# Designing a minibinder for the SPI-2 stator protein

The target was the SPI-2 type 3 secretion system stator protein from Salmonella.

Target sequence: MSFTSLPLTEINHKLPARNIIESQWITLQLTLFAQEQQAKRVSHAIVSSAYRKAEKIIRDAYRYQREQKVEQQQELACLRKNTLEKMEVEWLEQHVKHLQDDENQFRSLVDHAAHHIKNSIEQVLLAWFDQQSVDSVMCHRLARQATAMAEEGALYLRIHPEKEALMRETFGKRFTLIIEPGFSPDQAELSSTRYAVEFSLSRHFNALLKWLRNGEDKRGSDEY

Starting binder: SLEEFKKAARLLGLDDVVEQAESVAESGSKDGQYDLLDEAFDSEDDPERFRSGYILAIAIAAS

This is the structural model for those sequences.
């Protein structure tokens, strides 16, 4: 029995090698488990971060969409207001122009009516005056003027020689007659010390008719 | 015509023009017509002259 070959070789080779291998294998399994748990934590963090980023993108998109919608509604409201104000101004301008055109047409109609009335008055007066006695009209006018001058005292009547007999018969007690050969037969002057009233029936009547005709005067000389 | 004169005067608010002219026409006197003629001759402004001439024209047409 050799003490040196069997017990020493077997004991040394078994004990150290097996205990070291078992400890290293346990350490390797613990390290692999730790790495797997770390990879799961990192993967969870990446997915959670991706979900938070996705939520942020969706919220930002909804906020942007809502902000754009509010801005568009404000722009539409402003455009409506400005368009309604512009339409109101345009309608008022057209309405004022229409009223002005109607007033101008009414004034033109009134002017034509006045012109037509003045023409009718002229025609009536002309026909009537041709039928009147010059002596009757003159005597009436002189009697009226004498009444208006009643406070003047002495009155002087200047007349045409043809009218002397008539005026002396009618007014000889009231007026001092003066014969004026330069007067027309329808001309007379009634005077006091203060003032005189002269008239000629033909001149006064023609002035009245001329006034009626001149009230019809048109710029541009339309012939009717 | 007479009715056109009266209608025009009333439309213009000159109802007193028609009444004065009818009064002169009803009198039948040329003195009223000659008074209106004298007022037209002595008128100093166009509104007064127009009024007197209008009254006279209606009074002539009515008589």
């Amino acid at each position: 029995m050799s003490f040196t070959s069997l017990p020493l070789t077997e004991i040394n080779h078994k004990l150290p090698a097996r205990n070291i291998i078992e400890s290293q294998w346990i350490t390797l399994q613990l390290t692999l488990f730790a790495q797997e748990q770390q990879a799961k934590r990192v993967s969870h963090a990446i997915v959670s971060s991706a979900y938070r980023k996705a939520e942020k993108i969706i919220r930002d998109a909804y906020r942007y969409q809502r902000e754009q919608k509010v801005e568009q509604q404000q722009e539409l409201a402003c455009l409506r207001k400005n368009t309604l104000e512009k339409m109101e101004v345009e309608w008022l301008e057209q309405h004022v122009k229409h009223l002005q055109d109607d007033e101008n047409q009414f004034r033109s109609l009134v002017d034509h009516a006045a012109h037509h009335i003045k023409n009718s008055i002229e025609q009536v007066l002309l026909a009537w005056f041709d039928q009147q006695s010059v002596d009757s009209v003159m005597c009436h006018r002189l009697a009226r003027q004498a009444t208006a001058m009643a406070e003047e005292g002495a009155l002087y009547l200047r007349i045409h020689p043809e009218k002397e007999a008539l005026m002396r018969e009618t007014f000889g007690k009231r007026f001092t007659l003066i014969i004026e050969p330069g007067f027309s037969p329808d001309q007379a002057e009634l005077s006091s010390t203060r003032y005189a009233v002269e008239f000629s029936l033909s001149r006064h009547f023609n002035a009245l008719l001329k006034w009626l005709r001149n009230g019809e005067d048109k710029r541009g000389s339309d012939e009717y | 015509s007479l009715e056109e004169f009266k209608k025009a005067a009333r439309l213009l608010g000159l109802d007193d023009v028609v009444e004065q002219a009818e009064s002169v026409a009803e009198s039948g006197s040329k003195d009223g017509q000659y008074d209106l003629l004298d007022e037209a001759f002595d008128s100093e402004d166009d509104p007064e002259r127009f009024r007197s001439g209008y009254i006279l024209a209606i009074a002539i047409a009515a008589s």

All structures and binding outcomes here were computed, and none was measured.

## The aromatic contacts of helices 3 and 4

Trial 1 made Y34F/F41P in binder helix 3. Tyr34 had lain against target Trp128, Gln132, Ser136, Val137 and His140, hydrogen bonding to Gln132, and Phe41 against target Leu201, His204, Phe205 and Leu208. Predicted binding afterward was far weaker than at the start. No reliable complex emerged; proline may have disrupted the helix, and the missing hydroxyl may also have mattered.

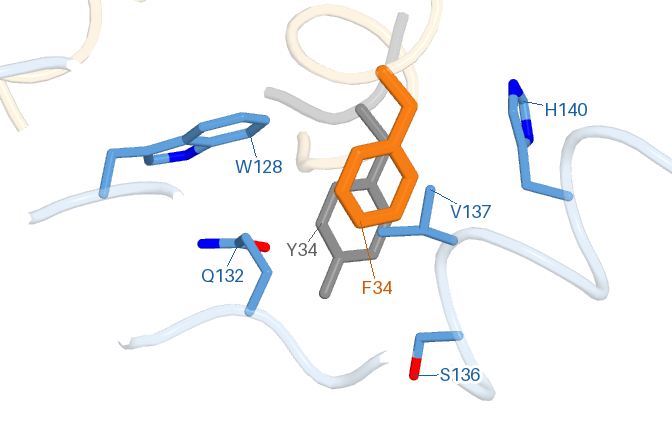
Y34F, with the old side chain gray, the new one orange, and target Trp128, Gln132 and His140 among the blue residues. These views use one predicted model apiece and draw its polar contacts as dashes; the text goes by what most predictions agree on, which may be fewer bonds.

Trial 2 made R49F/I60Y in helix 4, where Arg49 had touched target Leu208 and Trp211, and Ile60 target Val124 and Trp128. The pair was predicted to reduce affinity. Tyr60 added contacts with target Ala127 and Gln131, but binder positions 46 and 49 both lost target Trp211, which may have outweighed the gain.

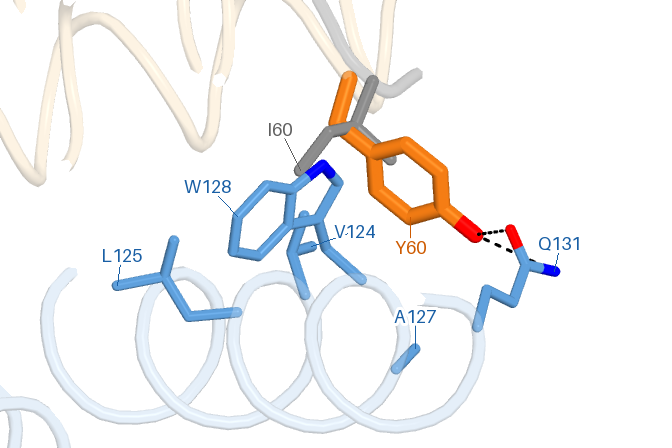
I60Y beside target Val124, Ala127, Trp128 and Gln131.

## The target surface from Ile117 to Gln132

Trial 3 made F5L/L11I in helix 1. Phe5 had rested on target Ser120 and Val124, while Leu11 had no lasting target contact. The binder was predicted to attach more firmly, and both substitutions were kept. Leu5 only grazed target Ile117 and Ser120, and Ile11 found no steady partner, so the contacts did not explain the gain.

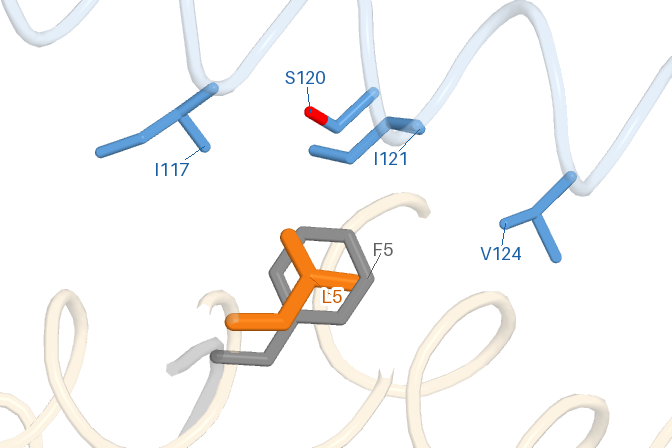
F5L beside target Ile117, Ser120 and Val124.

Trial 4 made L5N/A57V, replacing that lightly engaged leucine and a helix 4 alanine set against target Ile121 and Val124. Expected binding was greatly diminished relative to the best design so far. The binder could not be placed with confidence. Valine may have crowded a tight spot, or polar asparagine may have unsettled helix 1.

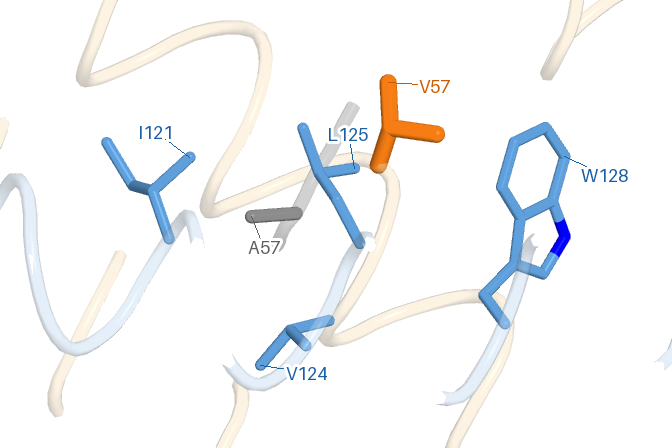
A57V laid onto the earlier design's pose, near target Ile121 and Val124.

Trial 5 made K30E/Y34F. Binder Lys30 had brushed target Gln132, the hydrogen-bond partner of binder Tyr34. The pair severely compromised predicted affinity and gave no dependable structure. This second setback with Y34F suggested a role for the hydroxyl, although the charge reversal could also have been responsible.

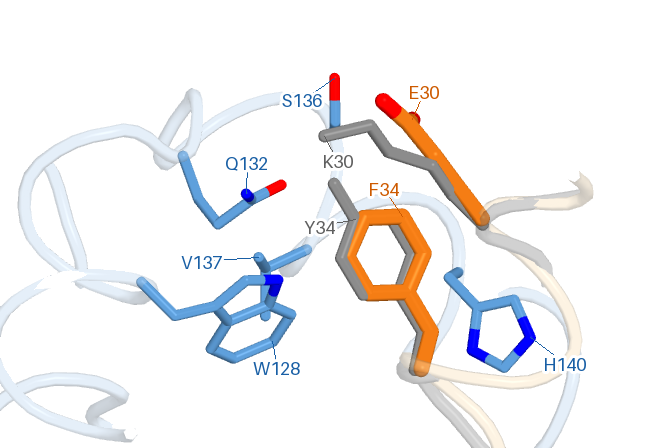
K30E/Y34F near target Trp128, Gln132 and His140.

Trial 6 made A8S/Y54L. Ala8 in helix 1 had touched target Ile117, and Tyr54 in helix 4 target Ile117 and Ile121. Modelled binding was stronger, and both substitutions were carried forward. Ser8 stayed on Ile117, while Leu54 touched only Ile121. A compact aliphatic side chain may have suited these isoleucines better than a phenol ring, but neither substitution was tested alone.

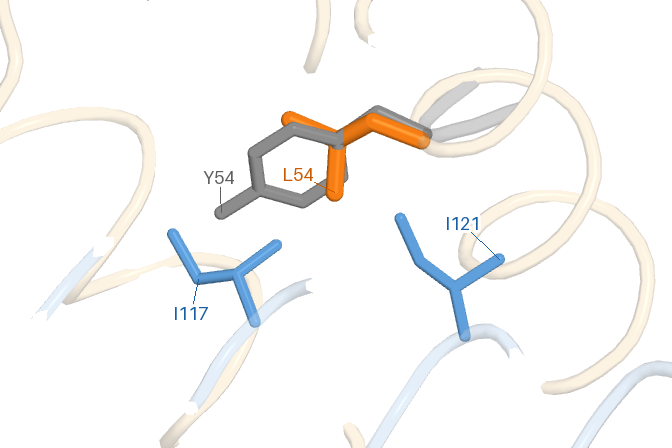
Y54L beside target Ile117 and Ile121.

## Around target Trp128 and Trp211

Trial 7 made S29D/L37F. Ser29 lay in a binder loop without a steady target partner, and Leu37 in helix 3 had leaned on target Trp128. The prediction classed the pair as strongly affinity-reducing. Yet Phe37 kept Trp128 and reached target Phe129, Val137 and Phe205, and helix 1 also gained contacts. These additions left the loss unexplained.

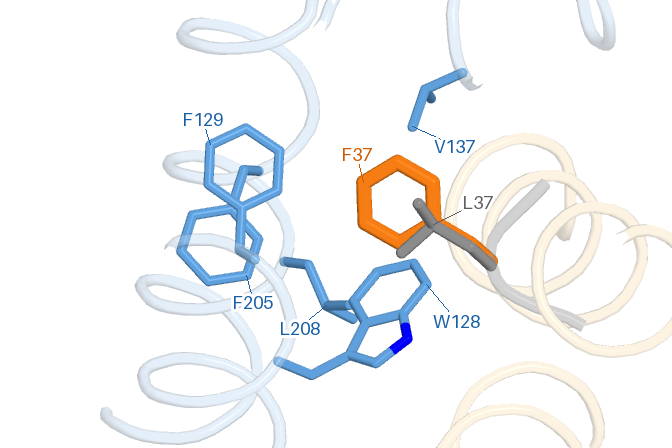
L37F among target Trp128, Phe129, Val137 and Phe205.

Trial 8 made D42N/F50W. Binder Asp42 had formed a salt bridge with target Arg141, and Phe50 had met target Ile117, Lys118 and Trp211. The binder was expected to hold far less firmly. Its position was uncertain; the lost charge pairing and the bulkier indole were both plausible causes.

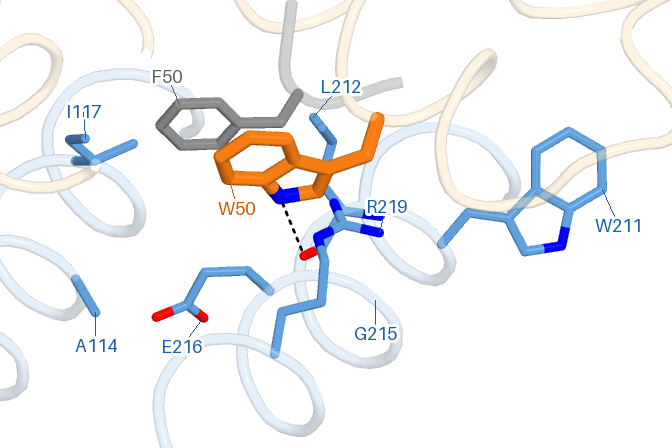
F50W near target Ile117, Trp211 and Leu212.

Trial 9 made K30A/L37D. In the best design so far, Lys30 hydrogen bonded to target Gln132 and Leu37 lay on target Trp128. Computed binding was sharply diminished, with no credible bound arrangement. Burying a carboxylate beside tryptophan was probably costly, and alanine could not replace lysine's side-chain bonding.

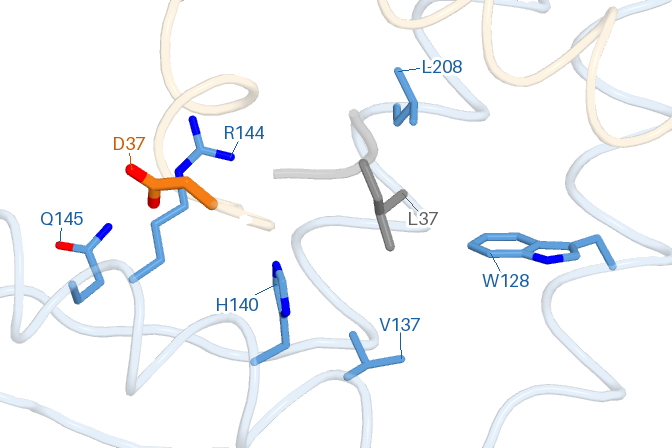
L37D laid onto the earlier design's pose, near target Trp128, Val137 and His140.

Trial 10 made Q33F/R49Y. Binder Gln33 had hydrogen bonded to target Trp128, and Arg49 had stretched along target Leu208 and Trp211. The pair badly compromised predicted affinity. New contacts could not be trusted, but phenylalanine lacked glutamine's polar group, and, as in trial 2, a ring may have fitted position 49 less well than flexible arginine.

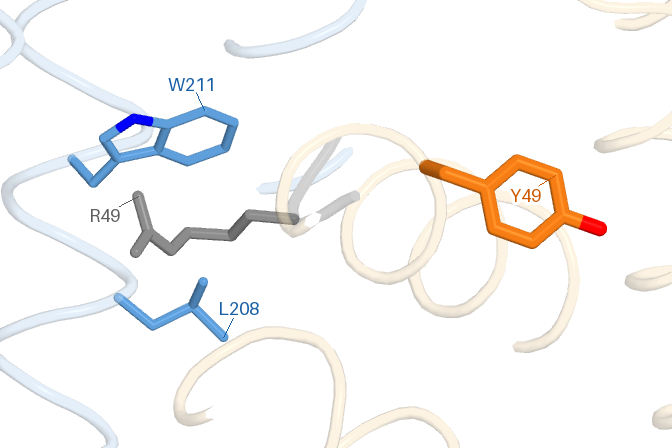
R49Y laid onto the earlier design's pose, beside target Leu208 and Trp211.

## Helix 3 and the target surface from Trp128 to Arg144

Trial 11 made D35N/G53V. Binder Asp35 had hydrogen bonded to target His140 and formed a salt bridge with Arg144, while Gly53 in helix 4 scarcely reached target Ile121. Predicted binding was about the same, and the pair was not kept. Asn35 retained His140, but binder positions 35 and 39 lost their bridges to Arg144. Val53 reached target Leu208, perhaps offsetting that loss.

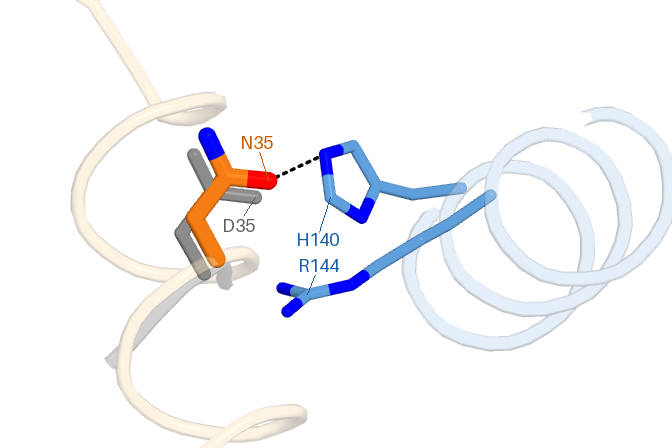
D35N beside target His140 and Arg144.

Trial 12 made D38E/E39R. Binder Asp38 had formed a salt bridge with target Arg141, and Glu39 with target Arg144. The computed effect was a large reduction in affinity. Glu38 moved its bridge to Arg144, and Arg39 had no stable partner. The longer acid may have been mispositioned, and the basic patch may have repelled the added positive charge.

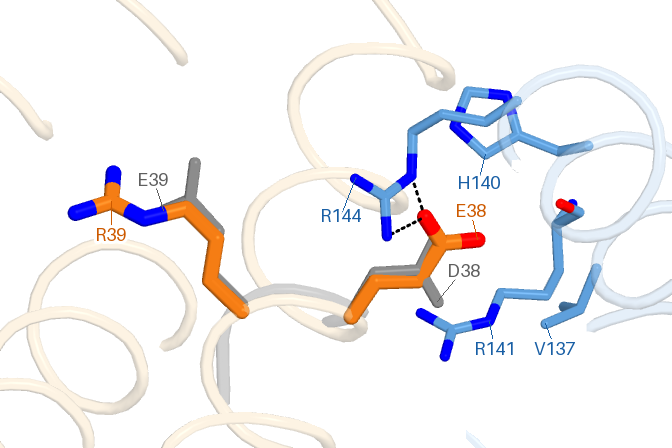
D38E/E39R near target His140, Arg141 and Arg144.

Trial 13 made Y34T/D46L. Binder Tyr34 had spanned the surface from target Trp128 to His140, and Asp46 had hydrogen bonded to target Trp211. The binder was predicted to attach much less firmly. No convincing complex resulted; threonine was probably too short to cover that surface, and leucine's side chain could not accept the hydrogen bond.

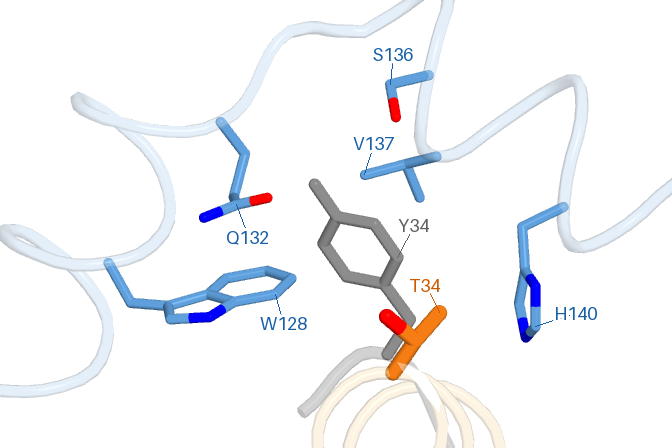
Y34T beside target Trp128, Gln132 and His140.

Trial 14 made K30G/L37V, again replacing the binder's partners for target Gln132 and Trp128. Expected binding fell steeply, and the binder's placement was unresolved. Glycine and valine both tend to weaken helices, and valine may have fallen short of Trp128.

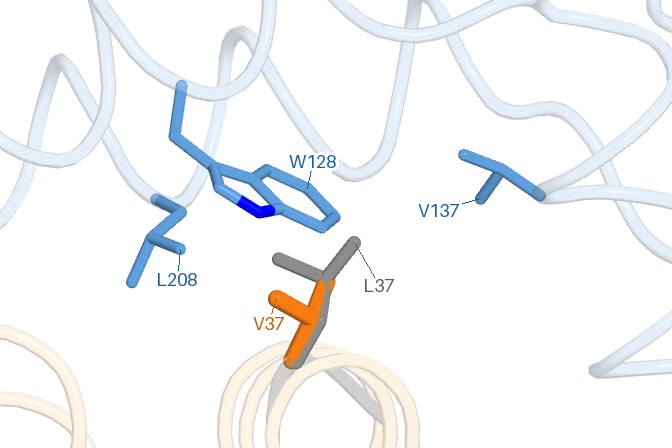
L37V near target Trp128, Val137 and Leu208.

## The Leu208 patch and the helix 1 edge

Trial 15 made S52I/G53L in helix 4. Ser52 had no persistent target contact, and Gly53 had only skimmed target Ile121. The pair boosted predicted affinity and was kept. Leu53 settled against target Leu208 and Trp211, while Ile52 stayed off the target. Binder Ile11 gained target Leu109 and Ala113, and Leu12 gained target Ala114, although Phe50 lost target Trp211 and Glu39 its salt bridge. Leucine may have filled the space more fully than valine had in trial 11, but its contribution was not isolated.

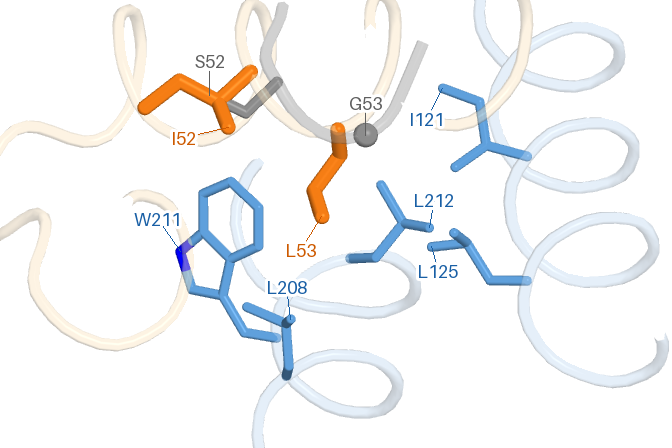
S52I/G53L near target Ile121, Leu208 and Trp211.

Trial 16 made S8I/R49K. By then binder Ser8 hydrogen bonded to target His116 and touched Ile117, while Arg49 still lay on target Leu208 and Trp211. Modelled binding was weaker than for the best design so far. Lys49 kept both partners, but Ile8 lost the hydrogen bond, and binder Leu5 and Ile11 lost packing, suggesting that the cost lay in helix 1.

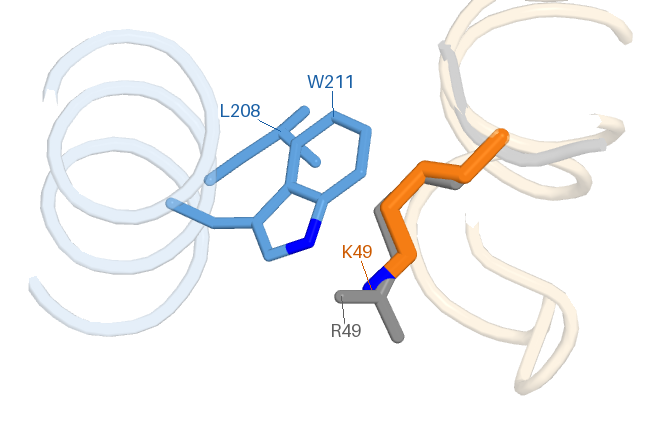
R49K beside target Leu208 and Trp211.

Trial 17 made S8L/D31L, replacing the same serine and a helix 3 aspartate that had rested on target His140. The pair was predicted to be affinity-reducing. Leu8 touched target Ala113, His116 and Ile117 without a hydrogen bond, and Leu31 hardly reached His140. Binder Ile11 again lost its contacts, so bulk at position 8 may have displaced helix 1.

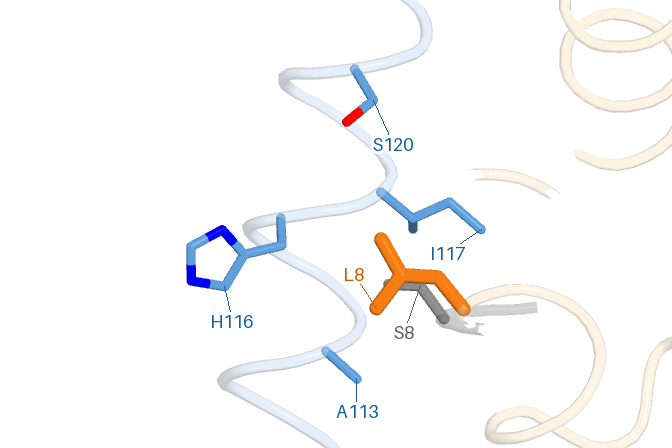
S8L among target Ala113, His116, Ile117 and Ser120.

## The whole interface

The best design overall came from trial 15. It carried F5L/A8S/L11I/S52I/G53L/Y54L and was predicted to bind far better than the start, in a confidently modelled complex.

Final binder: SLEELKKSARILGLDDVVEQAESVAESGSKDGQYDLLDEAFDSEDDPERFRILLILAIAIAAS

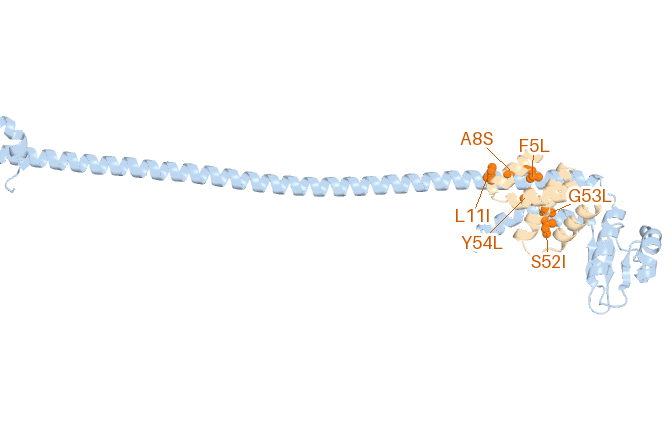
The final complex, with the target pale blue, the binder pale orange and side chains that differ from the start as orange spheres.

The predictions favored aliphatic side chains along the target's hydrophobic surface: binder Leu53 on Leu208 and Trp211, Leu54 on Ile117 and Ile121, and Leu5, Ile11 and Leu12 along the stretch from Leu109 to Ile117. Small, polar Ser8 appeared to suit the spot beside target His116.

They also favored keeping binder Gln33, Tyr34 and Leu37 around target Trp128, Phe41 against target Phe205, and Phe50 against target Ile121 and Leu212. The acids Asp38 and Asp42 paired with target Arg141, while Asp46 and Arg49 met target Trp211.

The substitutions to avoid in the binder, on these predictions, were bulk at position 8, rings at 49, larger residues at 50, 57 or 60, replacements for Tyr34 or Leu37, proline in helix 3, and positive charge facing the target's arginines. Because every trial changed two residues, each single-position preference remained an inference.